Target, a polymer-forming cytoskeletal family protein from Neoehrlichia (possibly a single domain): MIDFIECEAFVTHHGNNAQDVQYHGNVNVDYNGTFNTNLQLSSEDMVGTHVHVDGVIHINDNTPYLKIHGDIETSQGISTGTGTFYHDIAGRIDDENNIVFQYDGSSEDIKFLFPQV

Starting binder, a nanobody numbered sequentially along its chain: QVQLQESGGGLVQAGGSLRLSCKASGIPVILYIMTWYRQAPGKERELVALIQFLGITKTVDSVKGRFTISRDNVQNTVYLEMNNLKPEDTAVYYCNARRQRSTVQYWGQGTQVTVSS

Predicted structure:
Amino acid sequence: MIDFIECEAFVTHHGNNAQDVQYHGNVNVDYNGTFNTNLQLSSEDMVGTHVHVDGVIHINDNTPYLKIHGDIETSQGISTGTGTFYHDIAGRIDDENNIVFQYDGSSEDIKFLFPQV
Amino acid sequence: QVQLQESGGGLVQAGGSLRLSCKASGIPVILYIMTWYRQAPGKERELVALIQFLGITKTVDSVKGRFTISRDNVQNTVYLEMNNLKPEDTAVYYCNARRQRSTVQYWGQGTQVTVSS
Repeated sequence: MIDFIECEAFVTHHGNNAQDVQYHGNVNVDYNGTFNTNLQLSSEDMVGTHVHVDGVIHINDNTPYLKIHGDIETSQGISTGTGTFYHDIAGRIDDENNIVFQYDGSSEDIKFLFPQV
Repeated sequence: QVQLQESGGGLVQAGGSLRLSCKASGIPVILYIMTWYRQAPGKERELVALIQFLGITKTVDSVKGRFTISRDNVQNTVYLEMNNLKPEDTAVYYCNARRQRSTVQYWGQGTQVTVSS
């Protein structure tokens, strides 16, 4: 069995008609720091899309970075063409020793949280 | 059975250096939050430094710039490099291991560090 570390991830798309759409899920990160998963719509009343996220967490000068590519896809894994992003997000270690990545942008917000408890 | 064995403590003059080692068996250190604590006589045990998943580190302000935590995943060993030692660094130093989202902790028996004037 390959061991992994879990994080909780949120992507909020700032989209059509000024309504935000949030996607959420758990992300398994291997010891190379890599991940590849789908985040599901947070609202159970919505169907038809997810956010596919892949990337890597790496360390530069003891600062963790999240290199993330994401795309809003149909349930069949086809890009919608309206929600592709790429970011390199600097993380921090909070007072509870969680590792937190936060990006607040005009097109999307991204949060990855590695809880310690 | 999990065991953590500290070594490398001793008596050193102020301004000197020591390297502590924590050799682990029964767990892979790469998947654990590995922490050095210290306890001086009559005081509460305090965190000194930790190394988390992917090698991200945290060091408390009182030893920042003087102490460095590191890890050797092949030897399954965690180190605390202590430089410019001061009498107030005198304590028993303990190695601790804990997984993400776990209340189970493993402790070594400690190694004495004594810094003379």

The nanobody's three binding loops, CDR1 to CDR3, meet a site made mostly of target strands, where hydrophobic residues such as Ile5 and Ile99 are joined by polar ones such as Glu6 and Asn97. All structures and binding effects here are computed, not observed. Each mutant is made from, and compared with, the best design so far, called the template.

## Lysine at 56

Binder Ile56, in CDR2, packs against target Ile59, Pro64, Ile93 and Ile99. Might Ile56 to Lys be expected to weaken binding?

Yes, poorer binding is expected, and no reliable pose emerges. A charge is probably costly among these nonpolar neighbours.

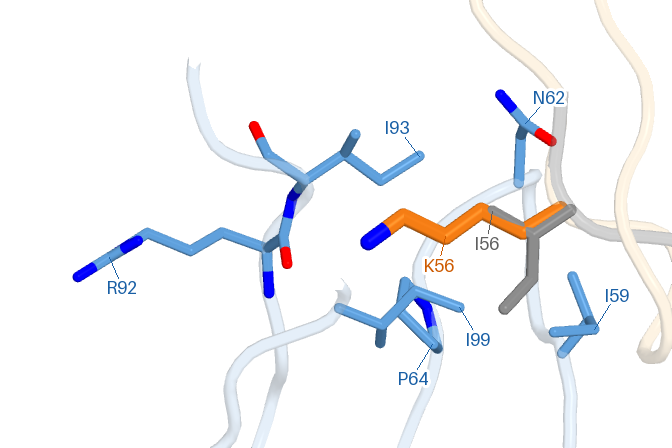
Ile56 to Lys laid onto the template's pose near target Ile59, Pro64 and Ile93, with the old side chain gray, the new one orange and target residues blue. Throughout, dashed lines are the polar contacts of just the one model drawn; the description keeps to bonds found in a majority of the models.

## Positions 31 and 55

Binder Leu31, in CDR1, rests on target Asp3 and Tyr31, while Gly55, in CDR2, grazes target Asn62. Does Leu31 to Ile with Gly55 to Pro improve predicted binding, or is it a liability?

The pair is a predicted liability, with an uncertain pose. Proline may constrain the loop, but the two effects cannot be separated.

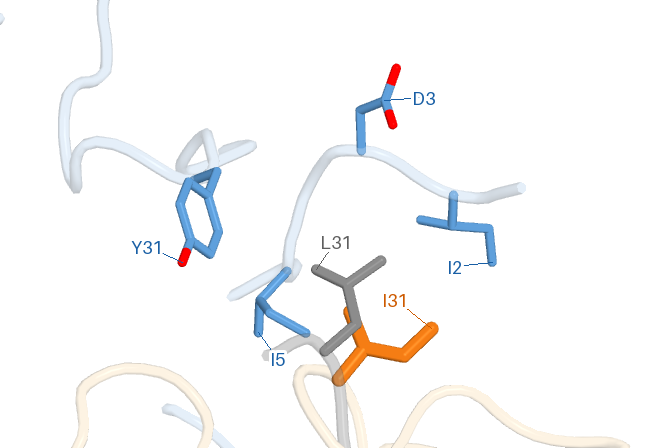
Leu31 to Ile near target Asp3, Ile5 and Tyr31.

## Methionine at 53

Binder Phe53, in CDR2, contacts target Ile5, Val29 and Tyr31. If we make Phe53 to Met, do we lose predicted affinity?

No, it is roughly kept, and the template stands. Met53 retains only target Ile5, but binder Leu54 gains target Ile5 and Phe114, and binder Arg101 forms a salt bridge with target Glu8. These gains may offset the loss.

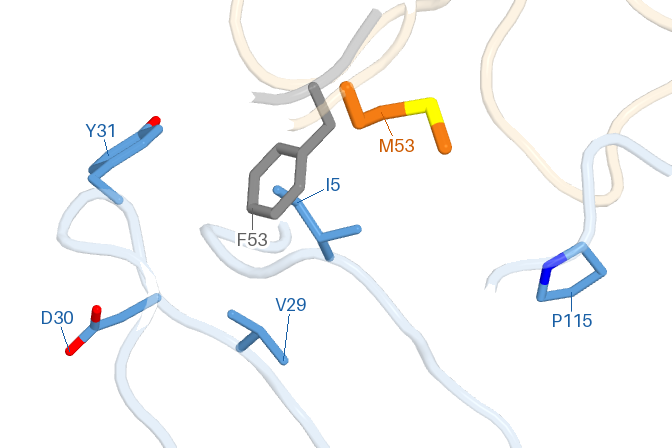
Phe53 to Met near target Ile5, Val29 and Tyr31.

## Positions 31 and 56

Binder Leu31 lies against target Asp3 and Tyr31, and binder Ile56 against the patch around target Pro64. What do you predict for complex formation after Leu31 to Phe with Ile56 to Leu?

It is predicted to be about the same, so neither is adopted. Both residues keep the old partners, and Leu56 adds target Asn62. Staying hydrophobic seems to preserve the fit.

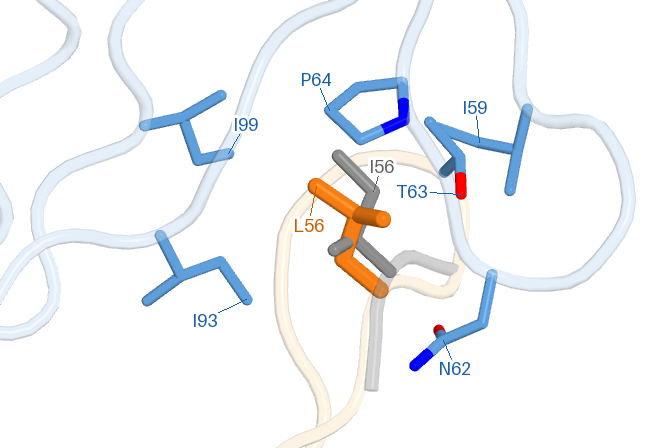
Ile56 to Leu near target Ile59, Asn62, Pro64 and Ile93.

## Arginine at 58

Binder Lys58, in CDR2, hydrogen-bonds to target Asn97. How does Lys58 to Arg stack up against the template?

It is roughly level in predicted binding, and lysine stays. Arg58 only brushes target Asn97, while binder Arg101 gains a salt bridge to target Glu8. The lost bond may be minor, or compensated.

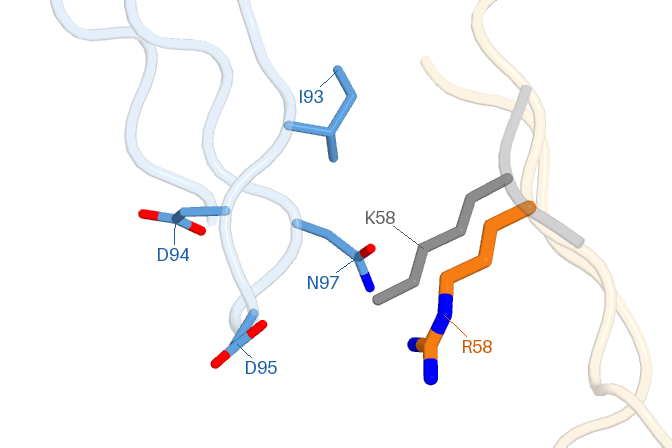
Lys58 to Arg near target Asp94 and Asn97.

## Positions 50 and 54

In CDR2, binder Leu50 skims target Asn97 and Leu54 packs against target Ile57. Might Leu50 to Met with Leu54 to Ala be expected to bind more poorly?

Yes, far poorer binding is expected, with no dependable pose. Lost hydrophobic bulk at 54 is a plausible cause, though neither mutation is tested alone.

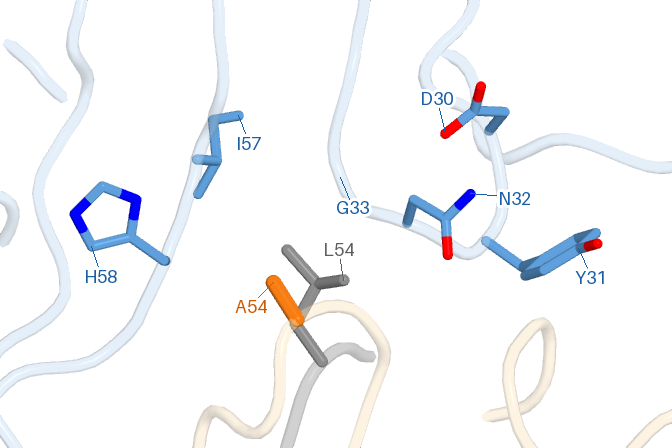
Leu54 to Ala near target Gly33 and Ile57.

## Phenylalanine at 54

Binder Leu54 has target Ile57 as its packing partner. Does Leu54 to Phe help or hinder predicted binding?

It improves predicted binding and becomes the template. The ring reaches target Ile5, Val29, Gly33, Ile57, Ile59, Ile99 and Phe114, and binder Phe53 gains target Ile99. Phenylalanine apparently fills a hydrophobic pocket that leucine only partly occupies.

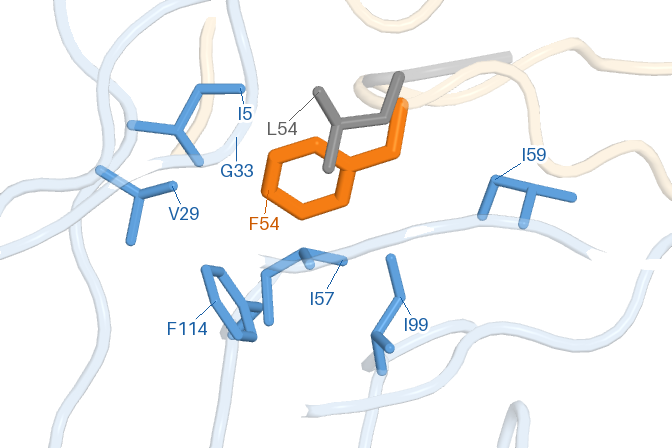
Leu54 to Phe among target Ile5, Val29, Ile57, Ile59, Ile99 and Phe114.

## Asparagine at 54

Binder Phe54 now sits among those nonpolar target residues. If we make Phe54 to Asn, do we lose predicted affinity?

Yes, it falls sharply, and the pose becomes unreliable. A small amide probably leaves the pocket underfilled and gives up water without finding good hydrogen-bond partners.

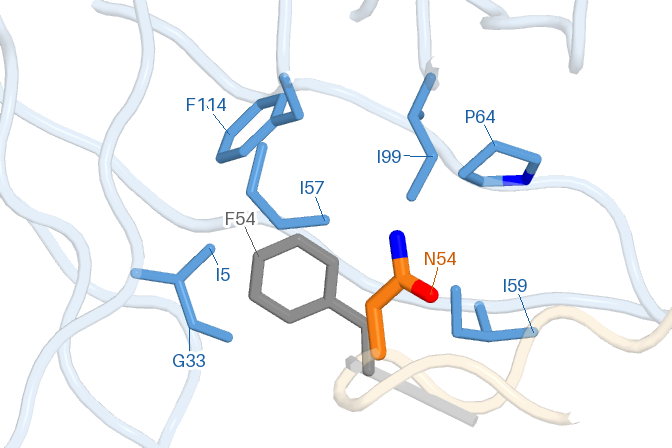
Phe54 to Asn laid onto the template's pose near target Ile57, Ile59 and Phe114.

## Arginine at 55

Binder Gly55 makes only glancing contact with target Asn62. What do you predict for complex formation after Gly55 to Arg?

It is predicted to be strongly disfavoured, with no trustworthy pose. The contacts do not explain this, but the loop may need glycine's small size or backbone freedom, which would also fit the proline mutant.

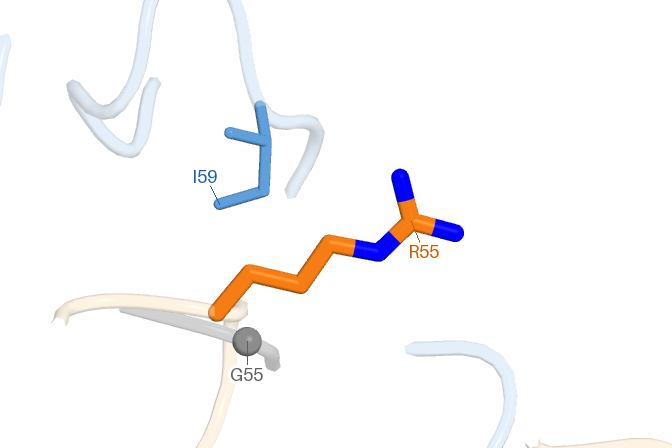
Gly55 to Arg near target Ile59.

## Glycine at 98

Binder Arg98, in CDR3, hydrogen-bonds to the backbone and side chain of target Gln116. How does Arg98 to Gly compare with the template?

It falls behind in predicted binding. Gly98 just grazes target Val117, and binder Arg99 loses its bond to the target Phe4 backbone. Removing the side chain may loosen the neighbouring loop too.

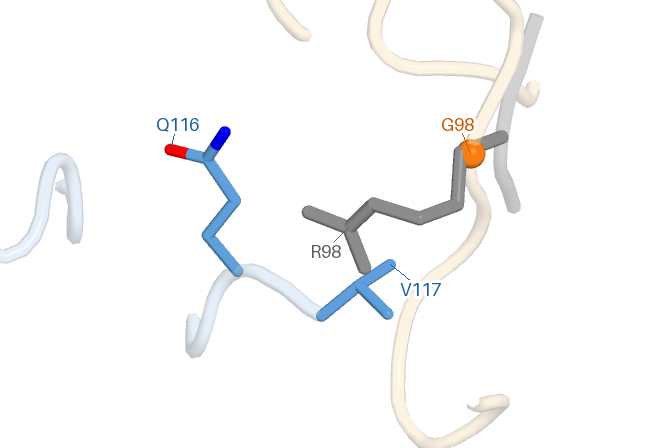
Arg98 to Gly near target Gln116 and Val117.

## Tryptophan at 30

Binder Ile30, in CDR1, packs against target Tyr31. Might Ile30 to Trp be expected to weaken binding?

No, it should bind better, and it becomes the template. Trp30 keeps target Tyr31 and adds Asp3, Ile5 and Asp30, although binder Phe54 loses target Gly33. The broad ring likely covers surface that isoleucine cannot reach.

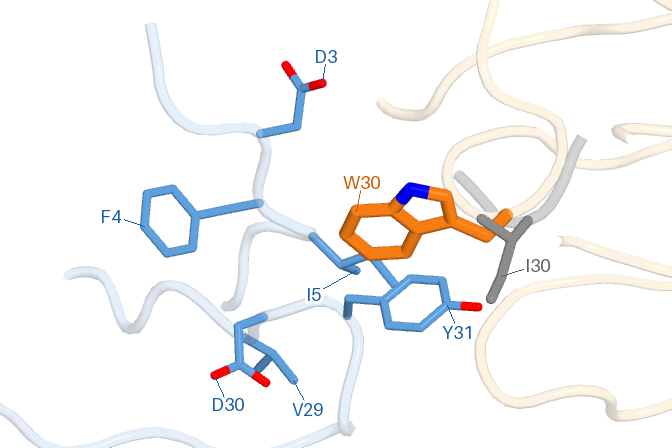
Ile30 to Trp near target Asp3, Ile5, Asp30 and Tyr31.

## Tyrosine at 100

Binder Gln100, in CDR3, packs against target Glu6 and Pro115 and hydrogen-bonds to the backbone of each. Is Gln100 to Tyr a predicted improvement or a liability?

It is a large predicted liability. Tyr100 keeps the bond to target Glu6 and meets Ile5, but loses Pro115. Binder Phe54 also loses target Ile5, despite gains by binder Leu31 and Phe53. The ring seems unable to bridge the two backbones as the amide does.

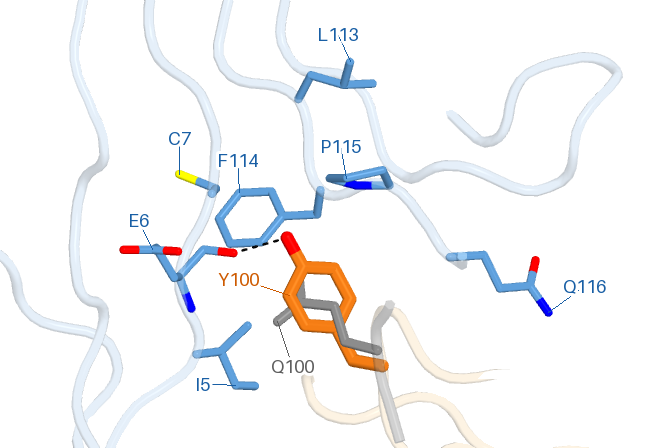
Gln100 to Tyr near target Ile5, Glu6 and Pro115.

## Methionine at 31

Binder Leu31 now rests on target Asp3 and Phe4. If we make Leu31 to Met, do we lose predicted affinity?

Yes, it drops steeply. Met31 keeps target Asp3 and trades Phe4 for Ile5. So modest a shift does not readily explain the size of the loss.

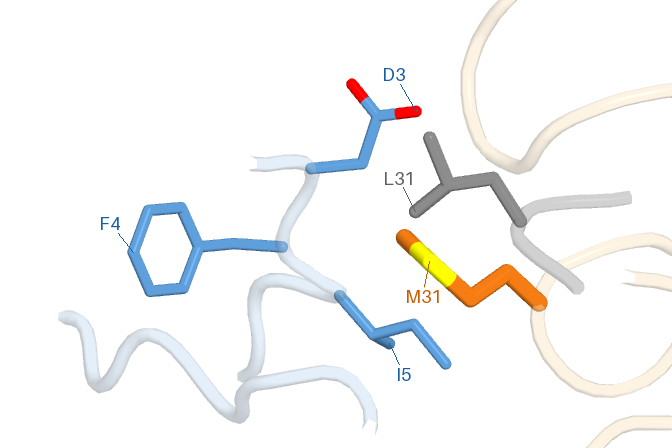
Leu31 to Met near target Asp3, Phe4 and Ile5.

## Glycine at 30

Binder Trp30 covers target Asp3, Ile5, Asp30 and Tyr31. What do you predict for complex formation after Trp30 to Gly?

It is predicted to be disfavoured. Gly30 scarcely reaches target Ile5 and Tyr31, and binder Leu31 shifts from target Phe4 to Ile5. Binder Arg101 gains target Val117, but this apparently cannot replace the ring's packing.

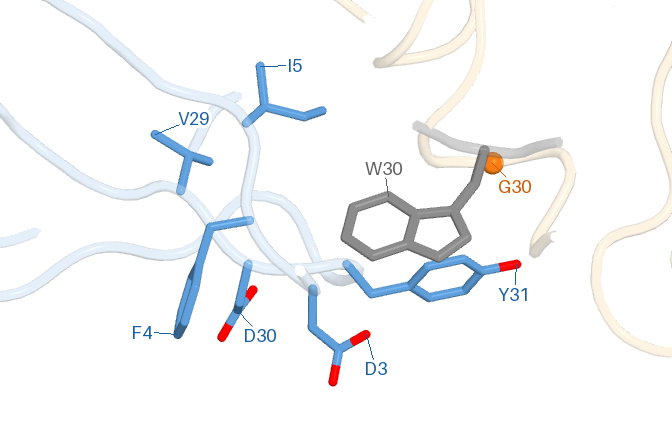
Trp30 to Gly near target Asp3, Ile5, Asp30 and Tyr31.

## Tyrosine at 56

Binder Ile56 currently contacts target Ile59, Pro64 and Ile99. How does Ile56 to Tyr stack up against the template?

It is about level in predicted binding, so isoleucine stays. Tyr56 lies against target Asn62 and Ile93 instead, and binder Phe53 loses target Ile99. The position seems to accept various uncharged, largely hydrophobic shapes.

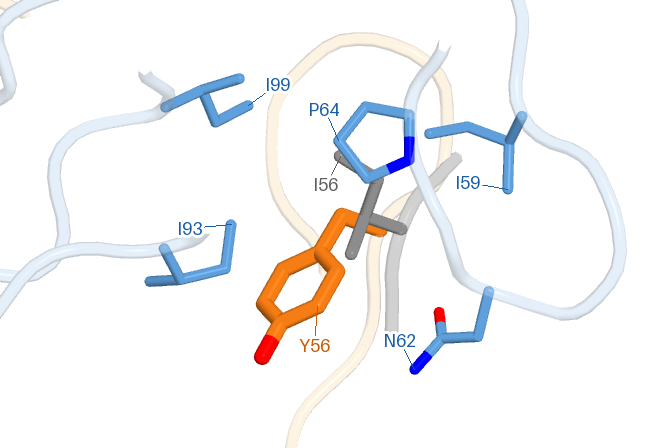
Ile56 to Tyr near target Ile59, Asn62, Pro64 and Ile93.

## Positions 33 and 53

Binder Ile33, in CDR1, packs against target Gln116, and binder Phe53 against target Ile5 and Ile99. Might Ile33 to Leu with Phe53 to Ile be expected to bind more poorly?

No, better binding is expected, and both join the template. Leu33 only skims target Val117, while Ile53 keeps the old partners and adds target Phe114. Binder Leu31 gains target Ile5, and binder Gln52 loses its packing on target Ile99. The hydrophobic surfaces may mesh better, but neither mutation can be credited alone.

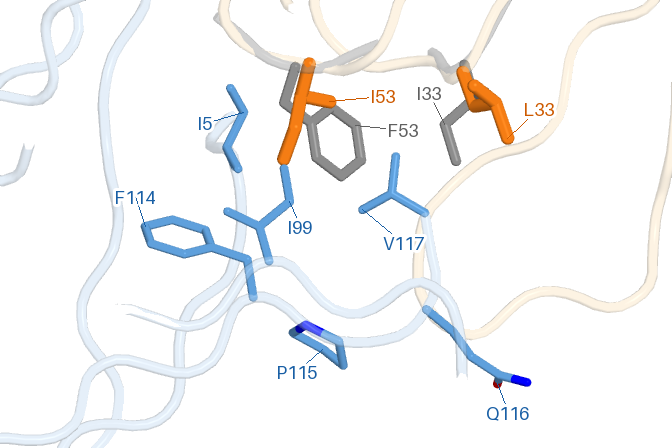
Phe53 to Ile and Ile33 to Leu near target Ile5, Ile99, Phe114, Gln116 and Val117.

## Isoleucine at 52

Binder Gln52, in CDR2, now only brushes target Ile93, Asn97 and Ile99. Does Gln52 to Ile improve predicted binding, or is it a liability?

It improves predicted binding and is carried forward. Ile52 packs against target Ile99, and binder Lys58 regains its hydrogen bond to target Asn97. A nonpolar side chain probably suits this spot better than an underused amide.

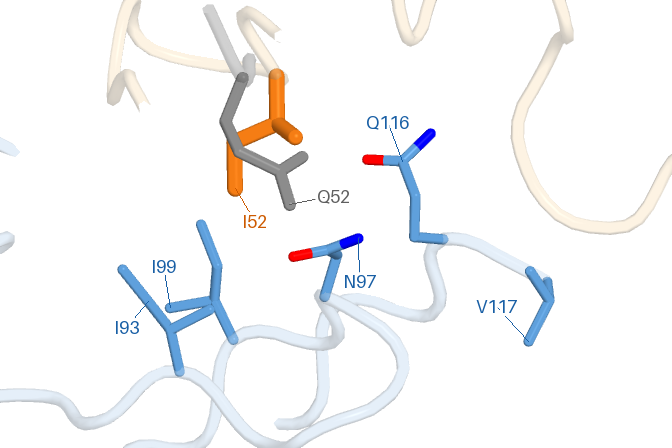
Gln52 to Ile near target Ile93, Asn97 and Ile99.

## Aspartate at 50

Binder Leu50 lies at the fringe, just reaching target Asn97. If we make Leu50 to Asp, do we lose predicted affinity?

No, it is about the same, and leucine stays. Asp50 has no lasting target contact, and binder Gln100 loses its packing on target Pro115. The charge is probably tolerated because it stays clear of the interface.

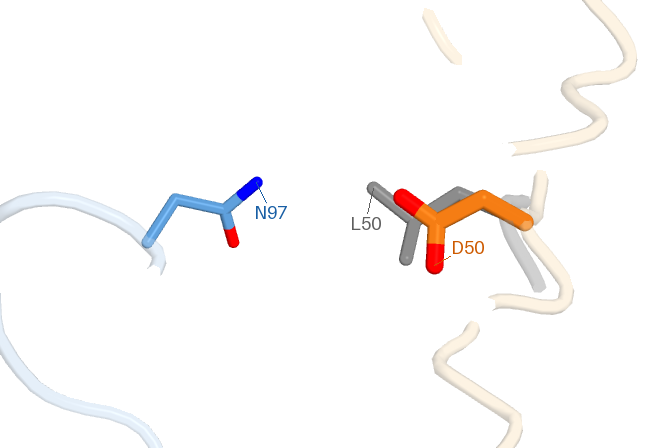
Leu50 to Asp near target Asn97.

## Phenylalanine at 100

Binder Gln100 still bridges the backbones of target Glu6 and Pro115. What do you predict for complex formation after Gln100 to Phe?

It is predicted to be disfavoured. Phe100 packs against target Pro115 and Gln116 but makes neither hydrogen bond. Binder Leu31 and Arg99 lose target Phe4 and binder Arg98 loses target Val117, though binder Lys58 gains a bond to the target Asp94 backbone. As with tyrosine, a ring seems a poor substitute for the bridging amide.

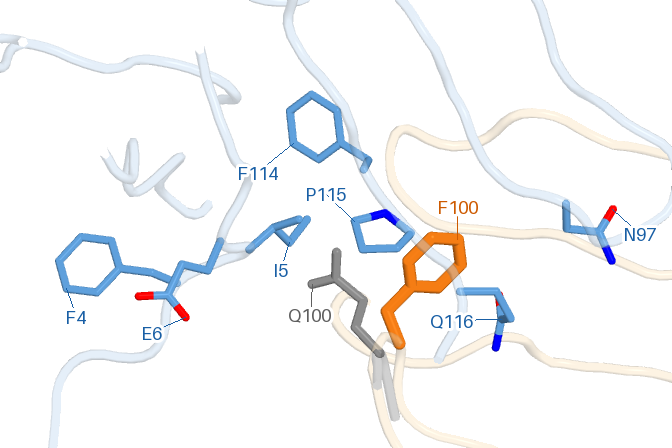
Gln100 to Phe near target Glu6, Pro115 and Gln116.

## What the target wants

The best design carries Ile30 to Trp, Ile33 to Leu, Gln52 to Ile, Phe53 to Ile and Leu54 to Phe. It is predicted to bind far better than the starting nanobody, with a confidently modelled interface.

Final binder: QVQLQESGGGLVQAGGSLRLSCKASGIPVWLYLMTWYRQAPGKERELVALIIIFGITKTVDSVKGRFTISRDNVQNTVYLEMNNLKPEDTAVYYCNARRQRSTVQYWGQGTQVTVSS

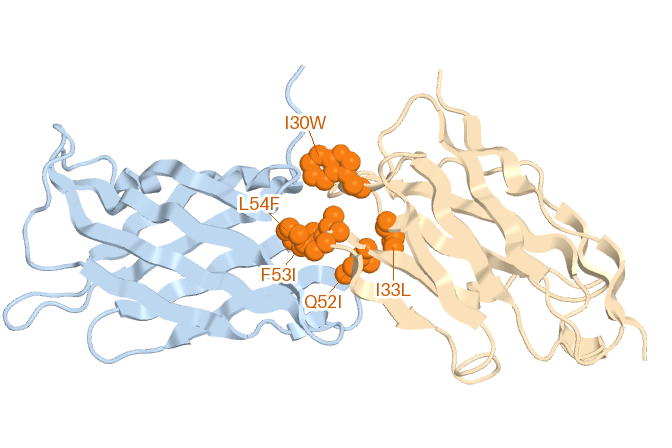
The final complex, with the target pale blue, the binder pale orange and the changed side chains as orange spheres.

The predictions favour a hydrophobic CDR2 against target Ile5, Val29, Ile57, Ile59, Ile99 and Phe114. Phenylalanine at binder position 54 fills this pocket, supported by isoleucines at 52 and 53 and an uncharged, bulky residue at 56. In CDR1, they favour tryptophan at 30 against target Tyr31 and leucine at 31, with Leu33 supported only alongside Ile53.

In CDR3, they favour keeping binder Arg98 near the target's C-terminus and Gln100 bonded to the target Glu6 and Pro115 backbones. Binder Arg99 and Arg101 add polar contacts but are never varied. Binder positions 50 and 58 appear more forgiving.

The predictions argue against small or polar residues at binder position 54, lysine at 56, methionine at 31, glycine at 30 or 98, aromatic rings at 100, and the replacements tried for Gly55.